# A nanobody against a YceI-like domain

A loop proline sits beside the β-strands that make up most of this binding site, offering a small nonpolar ring among many polar and charged side chains. It belongs to the target, a lipid/polyisoprenoid-binding YceI-like domain-containing protein.

Target sequence: MRGESPRKGIILMSTPSTPTQTAVTTWNLDPVHSIAEFKVKHMMISNVKGQFTGISGVLELDEKQIVNSRVEATIDASTVQTRDAGRDTHLKSADFFDVEKYPALTFRSTRIKQAEEGELRVTGDLTIRGVTREVVFRVEGPTPPSKDPWGGTRIGLSASTKINRKDFGLNWNSALEAGGILVGDEVGITLDVEFIKA

Starting nanobody sequence: DVQLVESGGGLVQPGGSLRLSCAASESIFSAFAMAWYRQGPGEQRELVAVIFPSGYTEYADSVKGRFTISRDNAKNMVYLLMSNLRPEDTAVYYCNRAPGAPWGQGTQVTVSS

A model of the two together, with the target as the first chain:
């Protein structure tokens, strides 16, 4: 027996050995080098882009069978930035994200499968404004581990998907309202993230 | 599985104070936002306060200035210091993380006028 290692998990992991040892390692998202971006059409002629900088998360990476990995992530909704302070204030209000009531956007993976070489499909539960919907991210990576200047080990991932904002109750879009923005329903989401080995 | 255990509730007079505690079993606690919720009689569970890994906090308007959320990541603990309590603060208080874990039993706070 070797692969049964202490079942205290990666957080409680025993030292792995060959070959049947668990290969699950824990990686923490680095918020300084990670970003979640979104875009939506404005008046159907241009894109309005925004970002969230307050992202955190944990990756339990199965280094031998990546499809057995799992990821959870949280975004501080108050960190939304669209380069227009008035729009940012409106996005945080009860008309949109309602950050006082729903301060966090969350994702929890439920299924990972290999699509093409170097590409994964990560299915999971995305929660925005208290509404949970299943989404599928197309994910490139992880990169091979690299040492950083501070002695840590890092991997990178890029992920993308499209959602319909109305599926999450984000229904505000009246061209008839003063100061309102006529925007499309489809939201493109892109993440570029780094994880540091715990 | 993550387990959440709330404690520190009790009976208190209006204007009094209580400190609630939440113990979480998960050792990666520091990577998640943690929050307190409350549920009054016949009401829906509502967010009271949240603390993010960055240290950023947010409070419901009804408790702002009276309640303080804090965390001790080394001990996997979250706290809610409640001061100047009012009868409308009477509720069962629950902690949870984001993304959510199974709810604990909660701890009852009763403010008797």
């Amino acid at each position: 027996m070797r692969g049964e290692s202490p079942r205290k998990g990666i957080i409680l992991m025993s030292t792995p050995s060959t070959p049947t040892q668990t290969a699950v390692t824990t990686w923490n998202l680095d918020p300084v080098h990670s970003i979640a971006e979104f875009k939506v059409k404005h008046m159907m002629i241009s894109n309005v882009k925004g970002q969230f900088t307050g992202i955190s998360g944990v990756l339990e990476l199965d280094e031998k069978q990546i499809v057995n990995s799992r990821v959870e992530a949280t975004i501080d909704a108050s960190t939304v930035q669209t380069r227009d302070a008035g729009r940012d204030t409106h996005l945080k209000s009860a008309d949109f994200f309602d950050v006082e009531k729903y301060p966090a956007l969350t994702f929890r993976s439920t299924r990972i499968k290999q699509a093409e070489e170097g590409e994964l499909r990560v299915t999971g539960d995305l929660t925005i404004r208290g509404v949970t919907r299943e989404v599928v991210f197309r994910v490139e990576g992880p990169t091979p581990p690299s040492k950083d200047p501070w002695g840590g080990t890092r991997i990178g991932l890029s992920a993308s998907t499209k959602i319909n904002r109305k599926d999450f109750g984000l229904n505000w879009n009246s061209a008839l309202e003063a100061g309102g923005i006529l925007v499309g329903d489809e939201v493109g989401i892109t993440l570029d993230v780094e994880f540091i080995k715990a | 599985d993550v387990q959440l255990v709330e404690s520190g509730g009790g009976l208190v007079q209006p204007g009094g104070s209580l400190r609630l505690s939440c113990a979480a079993s998960e050792s990666i606690f520091s990577a998640f936002a943690m929050a307190w919720y409350r549920q009054g009689p016949g009401e829906q569970r509502e967010l009271v306060a949240v603390i993010f890994p960055s240290g950023y906090t947010e409070y419901a308007d009804s408790v702002k200035g009276r309640f303080t959320i804090s965390r001790d990541n080394a001990k996997n603990m979250v706290y809610l210091l409640m001061s100047n309590l009012r009868p409308e603060d009477t509720a069962v208080y629950y902690c949870n993380r984001a993304p959510g874990a199974p709810w604990g039993q909660g701890t009852q706070v009763t403010v008797s006028s």

Residues are numbered sequentially along each chain, not by an antibody scheme. All structures and effects on binding described here were computed, not measured.

In the starting model, that proline, the target's P103, lay against the nanobody's L47, V50 and F52. CDR1 covered the target's V58, while CDR3 ran past its E72, T74, T106 and R108. Each variant carried one substitution and was compared with the baseline, the best design up to that point.

## 1. E to N at position 58

The variant with E to N at position 58 was predicted to be a looser binder than the baseline. This CDR2 glutamate had rested against the target's E100, placing two negative charges together. A neutral amide might have eased that repulsion, but the variant could not be placed reliably on the target, so contacts offered no explanation. The glutamate stayed.

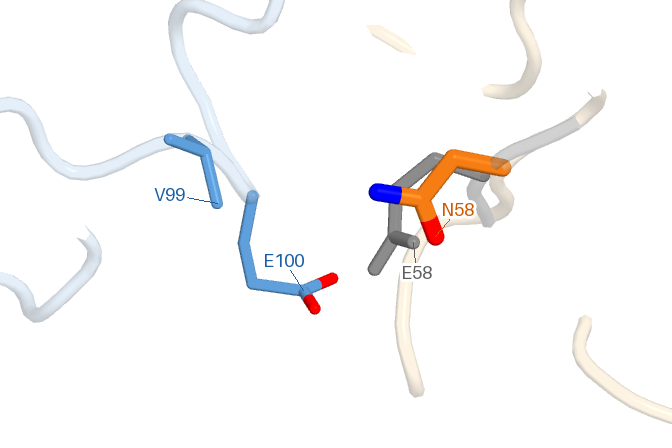
E to N at nanobody position 58, with the old side chain in gray, the new one in orange and the target's V99 and E100 in blue. Dashes in these pictures mark polar contacts in a single prediction; the discussion ignores those that don't recur across predictions.

## 2. F to I at position 52

When F to I was made at position 52, the expected binding was far poorer. The CDR2 phenylalanine had lain across the target's D76, P103 and A104, and with isoleucine no dependable binding mode emerged. A flat aromatic ring stacks well against proline, and a branched aliphatic group probably could not cover the same surface. F52 was kept.

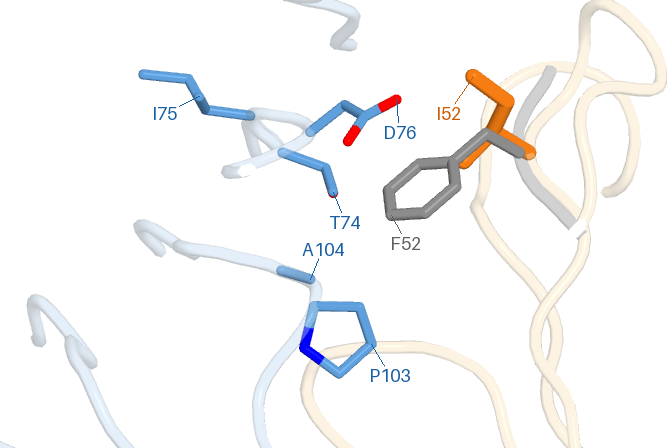
F to I at nanobody position 52, overlaid on the baseline pose, with the target's T74, I75, D76, P103 and A104.

## 3. G to N at position 100

With G to N at position 100, predicted affinity was much lower than the baseline's. The CDR3 glycine had made a backbone hydrogen bond to the target's R108, whereas the variant's orientation was uncertain. Asparagine may have been too bulky where the main chain approached the target so closely. The substitution was dropped.

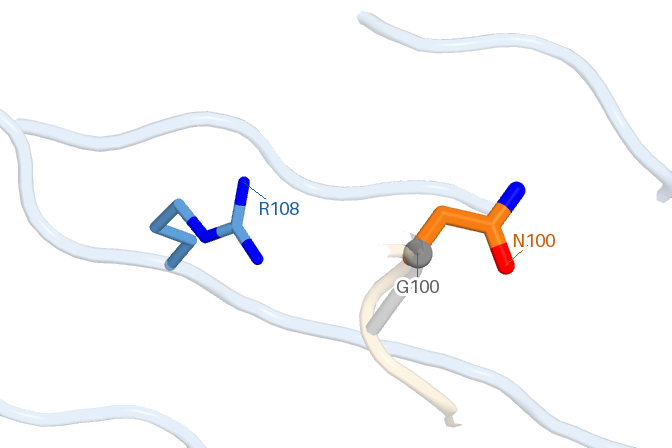
G to N at nanobody position 100, with the target's R108.

## 4. E to D at position 58

With E to D at position 58, the modelled association deteriorated sharply. Aspartate preserved the negative charge that had faced the target's E100, but on a shorter side chain. It may have lost the glutamate's packing without relieving the repulsion, although no trustworthy complex was obtained to show this. The baseline was unchanged.

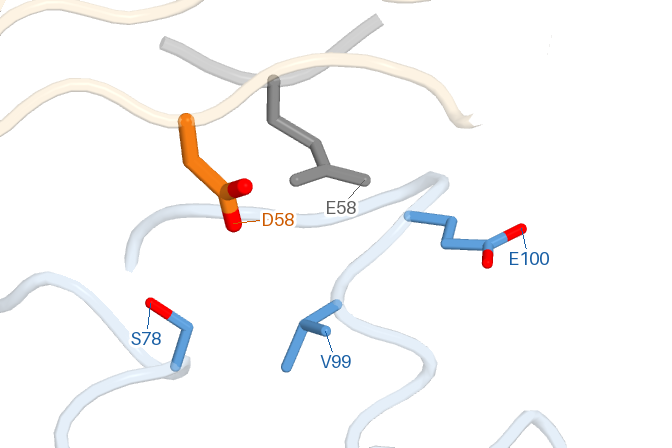
E to D at nanobody position 58, with the target's S78, V99 and E100.

## 5. P to Q at position 99

Changing P to Q at position 99 gave a much looser binder in the prediction. The CDR3 proline had nestled against the target's E72 and T106, and the glutamine variant found no convincing position. Proline restricts the backbone, so it plausibly also held its neighbors ready for their main-chain hydrogen bonds. It was retained.

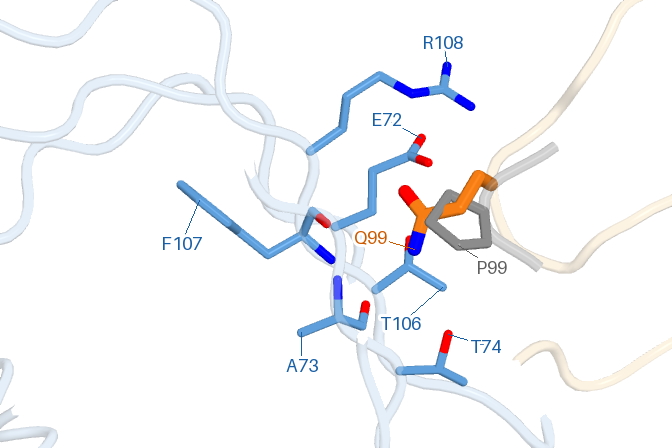
P to Q at nanobody position 99, overlaid on the baseline pose, with the target's E72, A73, T74, T106, F107 and R108.

## 6. F to L at position 52

If F to L was made at position 52, binding was predicted to be far worse. The ring's contacts with the target's D76, P103 and A104 gave way to an unresolved arrangement. Leucine is hydrophobic, like isoleucine, which suggested that this patch needed breadth or aromatic character as well. Phenylalanine remained.

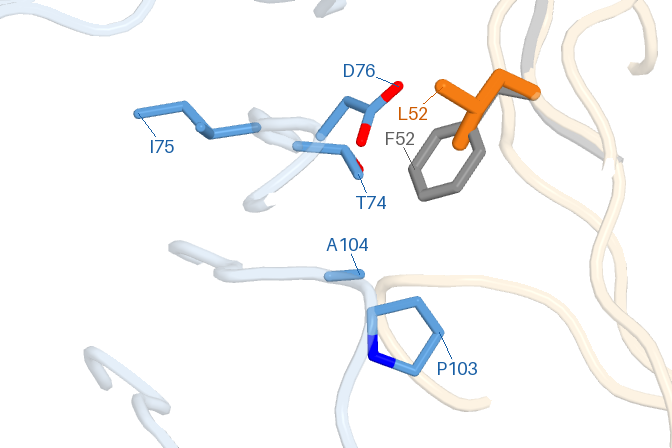
F to L at nanobody position 52, overlaid on the baseline pose, with the target's T74, I75, D76, P103 and A104.

## 7. A to L at position 98

The variant with A to L at position 98 had a higher computed affinity than the baseline. This CDR3 residue made a backbone hydrogen bond to the target's T74 both before and after, while the nanobody's A31 lost its backbone bond to the target's S56. These contacts did not account for the gain, though the larger side chain may have steadied the loop. The variant became the baseline.

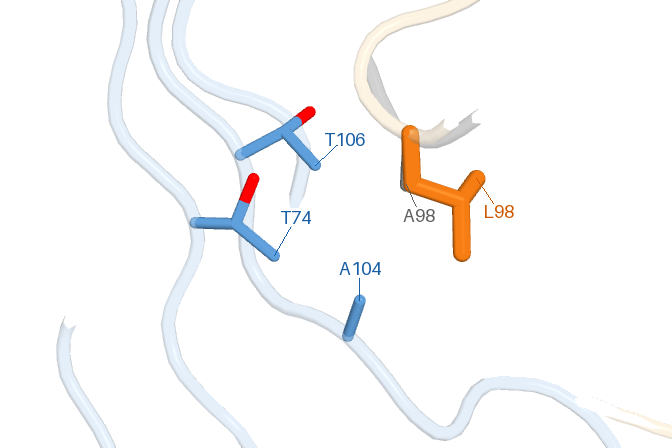
A to L at nanobody position 98, with the target's T74, A104 and T106.

## 8. I to S at position 28

With I to S at position 28, the predicted association improved. The CDR1 residue lay against the target's V58 in both forms, so the contacts left the cause open. A small hydroxyl-bearing side chain may have suited the polar surroundings of that valine better than a bulky hydrocarbon. S28 was carried forward with L98.

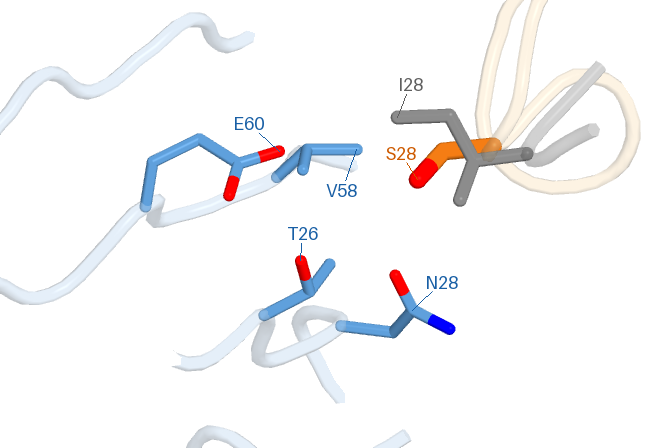
I to S at nanobody position 28, with the target's T26, N28, V58 and E60.

## 9. F to L at position 52

Tested on the baseline carrying S28 and L98, F to L at position 52 was predicted to make a far looser binder. The phenylalanine now covered the target's T74 as well as D76, P103 and A104, and leucine again left the docking uncertain. Gains elsewhere had apparently not made the ring dispensable, and it stayed.

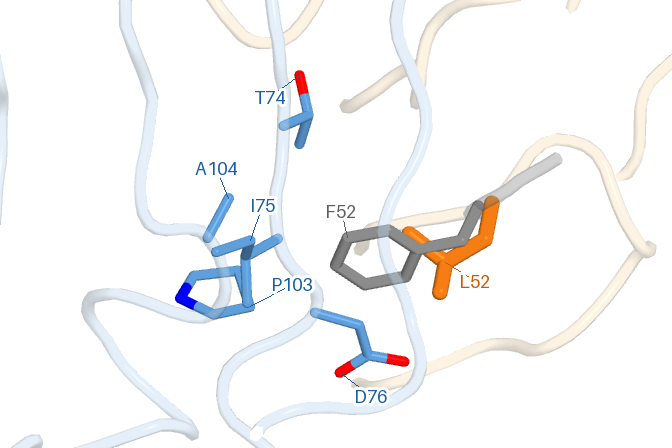
F to L at nanobody position 52, overlaid on the baseline pose, with the target's T74, I75, D76, P103 and A104.

## 10. F to L at position 32

When F to L was made at position 32, expected binding was comparable to the baseline's. The CDR1 ring had pressed against the target's V58 and E72, whereas leucine only grazed V58. Meanwhile, the nanobody's S28 gained a hydrogen bond to the target's N28, its A31 met that same asparagine, and its E58 reached the target's P103. These additions may have offset the lost packing. The variant was not adopted.

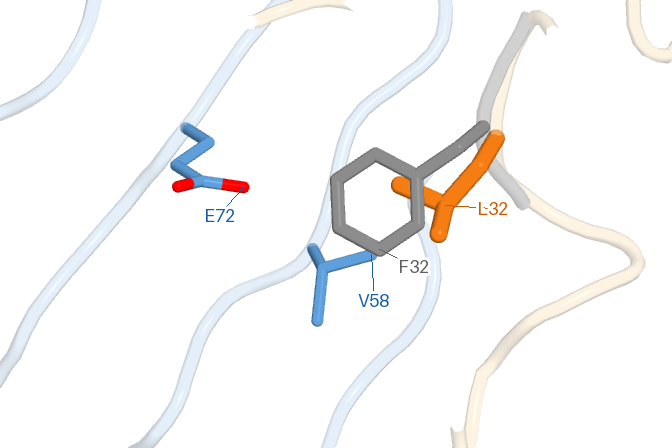
F to L at nanobody position 32, with the target's V58 and E72.

## 11. E to N at position 58

On the baseline carrying S28 and L98, E to N at position 58 raised the predicted affinity. The glutamate's like-charge encounter with the target's E100 disappeared, and the asparagine settled against the target's P103. The same substitution had been unfavorable in the starting design, so charge relief alone was not a sufficient explanation. Perhaps it paid off only once the rest of the interface was more secure. N58 joined the baseline.

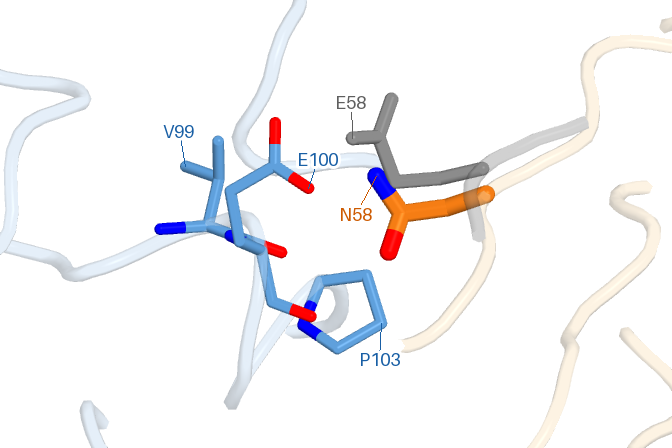
E to N at nanobody position 58, with the target's V99, E100 and P103.

## 12. A to I at position 31

With A to I at position 31, the computed association deteriorated greatly. In CDR1, alanine had touched only the target's N28. Isoleucine also reached G57 and V58 and made a backbone hydrogen bond to S56, and the nanobody's L98 gained contact with the target's A104.

However, three contacts were lost: the nanobody's S28, F52 and P53 parted from the target's V58, T74 and S56, respectively. The branched side chain seemed to have gained its own contacts by displacing others. Alanine was kept.

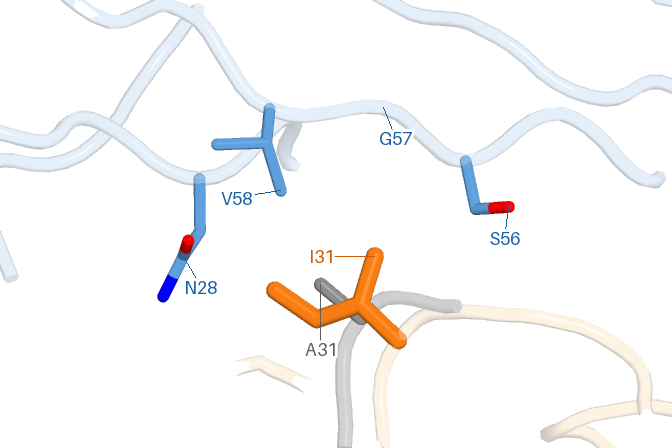
A to I at nanobody position 31, with the target's N28, S56, G57 and V58.

## 13. Y to R at position 56

Substituting Y to R at position 56 produced a binder predicted to be tighter than the baseline. The CDR2 tyrosine had by now only brushed the target's D76. Arginine lay against that aspartate, formed a salt bridge with it and hydrogen-bonded to the target's S78. Its reach and positive charge probably suited this acidic, polar edge, and it was carried forward.

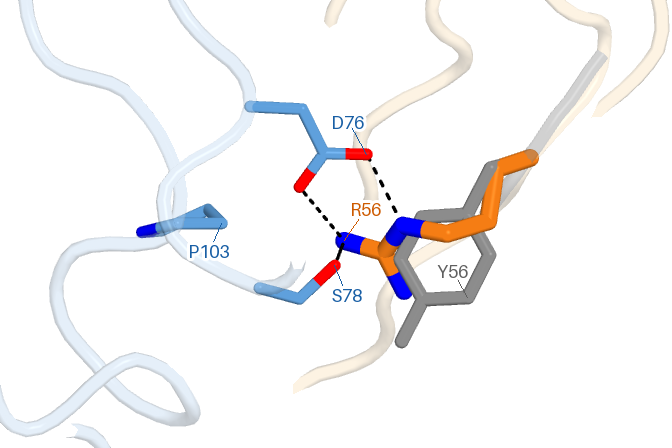
Y to R at nanobody position 56, with the target's D76, S78 and P103.

## 14. G to A at position 100

If G to A was made at position 100, predicted binding stayed about the same. The backbone hydrogen bond to the target's R108 survived, although the nanobody's F32 lost contact with the target's E72. Taken with the asparagine variant, this suggested room for a methyl group but perhaps little more. Glycine remained in the baseline.

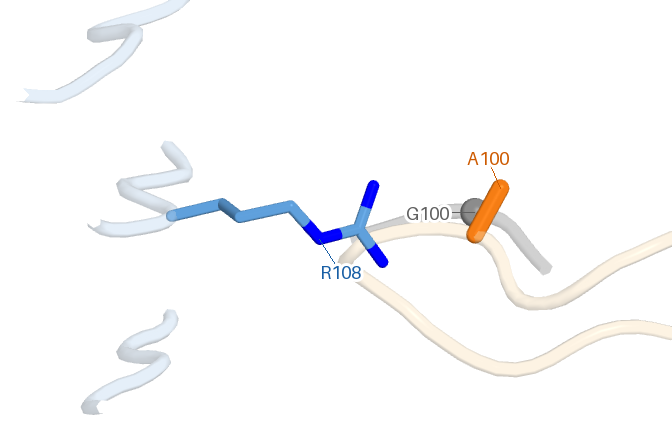
G to A at nanobody position 100, with the target's R108.

## 15. F to Y at position 32

The variant with F to Y at position 32 roughly matched the baseline in computed affinity. Tyrosine preserved the packing against the target's V58 and E72 and added a hydrogen bond to E72. Such a bond competes with water and may therefore have brought little net benefit. Phenylalanine was retained.

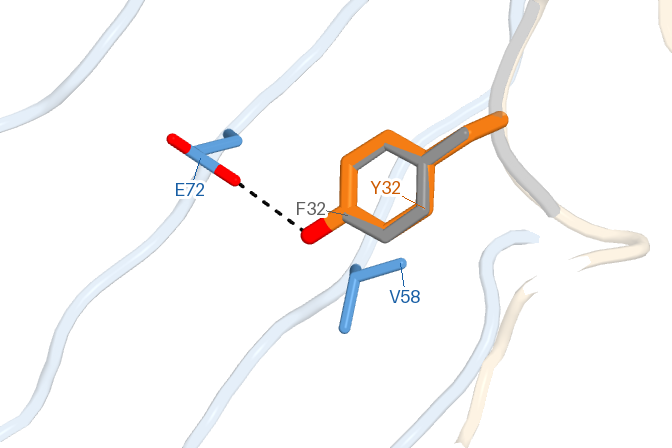
F to Y at nanobody position 32, with the target's V58 and E72.

## 16. F to E at position 52

With F to E at position 52, the predicted association weakened severely. The ring had spanned the target's T74, D76, P103 and A104, and the glutamate variant had no reliable placement. Like isoleucine and leucine, glutamate lacked an aromatic face, and it would also have brought negative charge near D76. It was not kept.

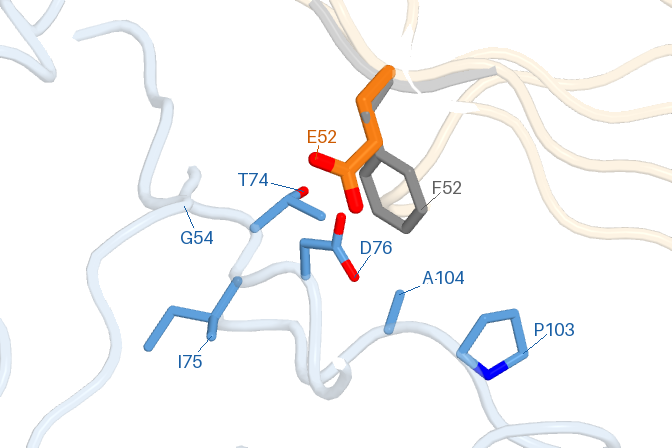
F to E at nanobody position 52, overlaid on the baseline pose, with the target's G54, T74, I75, D76, P103 and A104.

## The resulting design

The best design was variant 13, which combined I to S at position 28, Y to R at position 56, E to N at position 58 and A to L at position 98. It was predicted to bind far better than the starting nanobody, and its interface was modelled with confidence.

Final nanobody sequence: DVQLVESGGGLVQPGGSLRLSCAASESSFSAFAMAWYRQGPGEQRELVAVIFPSGRTNYADSVKGRFTISRDNAKNMVYLLMSNLRPEDTAVYYCNRLPGAPWGQGTQVTVSS

In this model, the nanobody's S28 hydrogen-bonded to the target's N28. The target's E100 made a backbone hydrogen bond with the nanobody's N58 and a salt bridge with framework K64, though it still lay near the nanobody's D61.

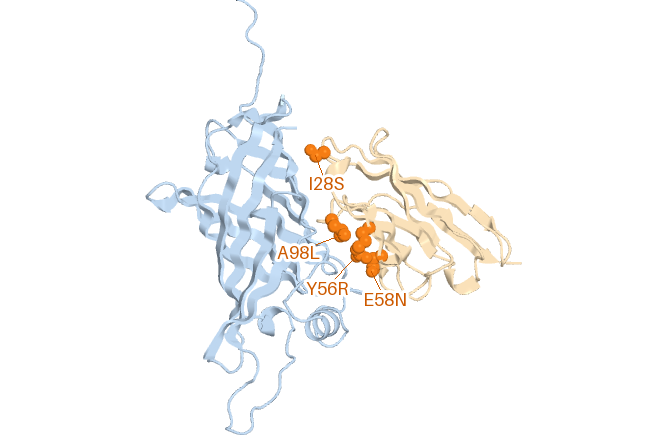
The final complex, with the target in pale blue, the nanobody in pale orange and the side chains that differ from the start as orange spheres.

## What the predictions favored

In CDR2, the predictions favored phenylalanine at position 52, over the target's P103 and its neighbors, with the nanobody's L47 and V50 alongside. They favored arginine at 56, facing the target's D76 and S78. Neutral asparagine at 58, beside the target's E100, was preferred only once S28 and L98 were present.

In CDR3, they favored leucine at 98, proline at 99 and glycine or alanine at 100, with backbone bonds to the target's T74 and R108. The nanobody's R97 paired with the target's E72 but was never varied. In CDR1, small residues were preferred, serine at 28 and alanine at 31, while position 32 accepted phenylalanine, tyrosine or leucine.

The nanobody substitutions to avoid, on these predictions, were isoleucine, leucine or glutamate at 52, aspartate at 58, glutamine at 99, asparagine at 100 and isoleucine at 31.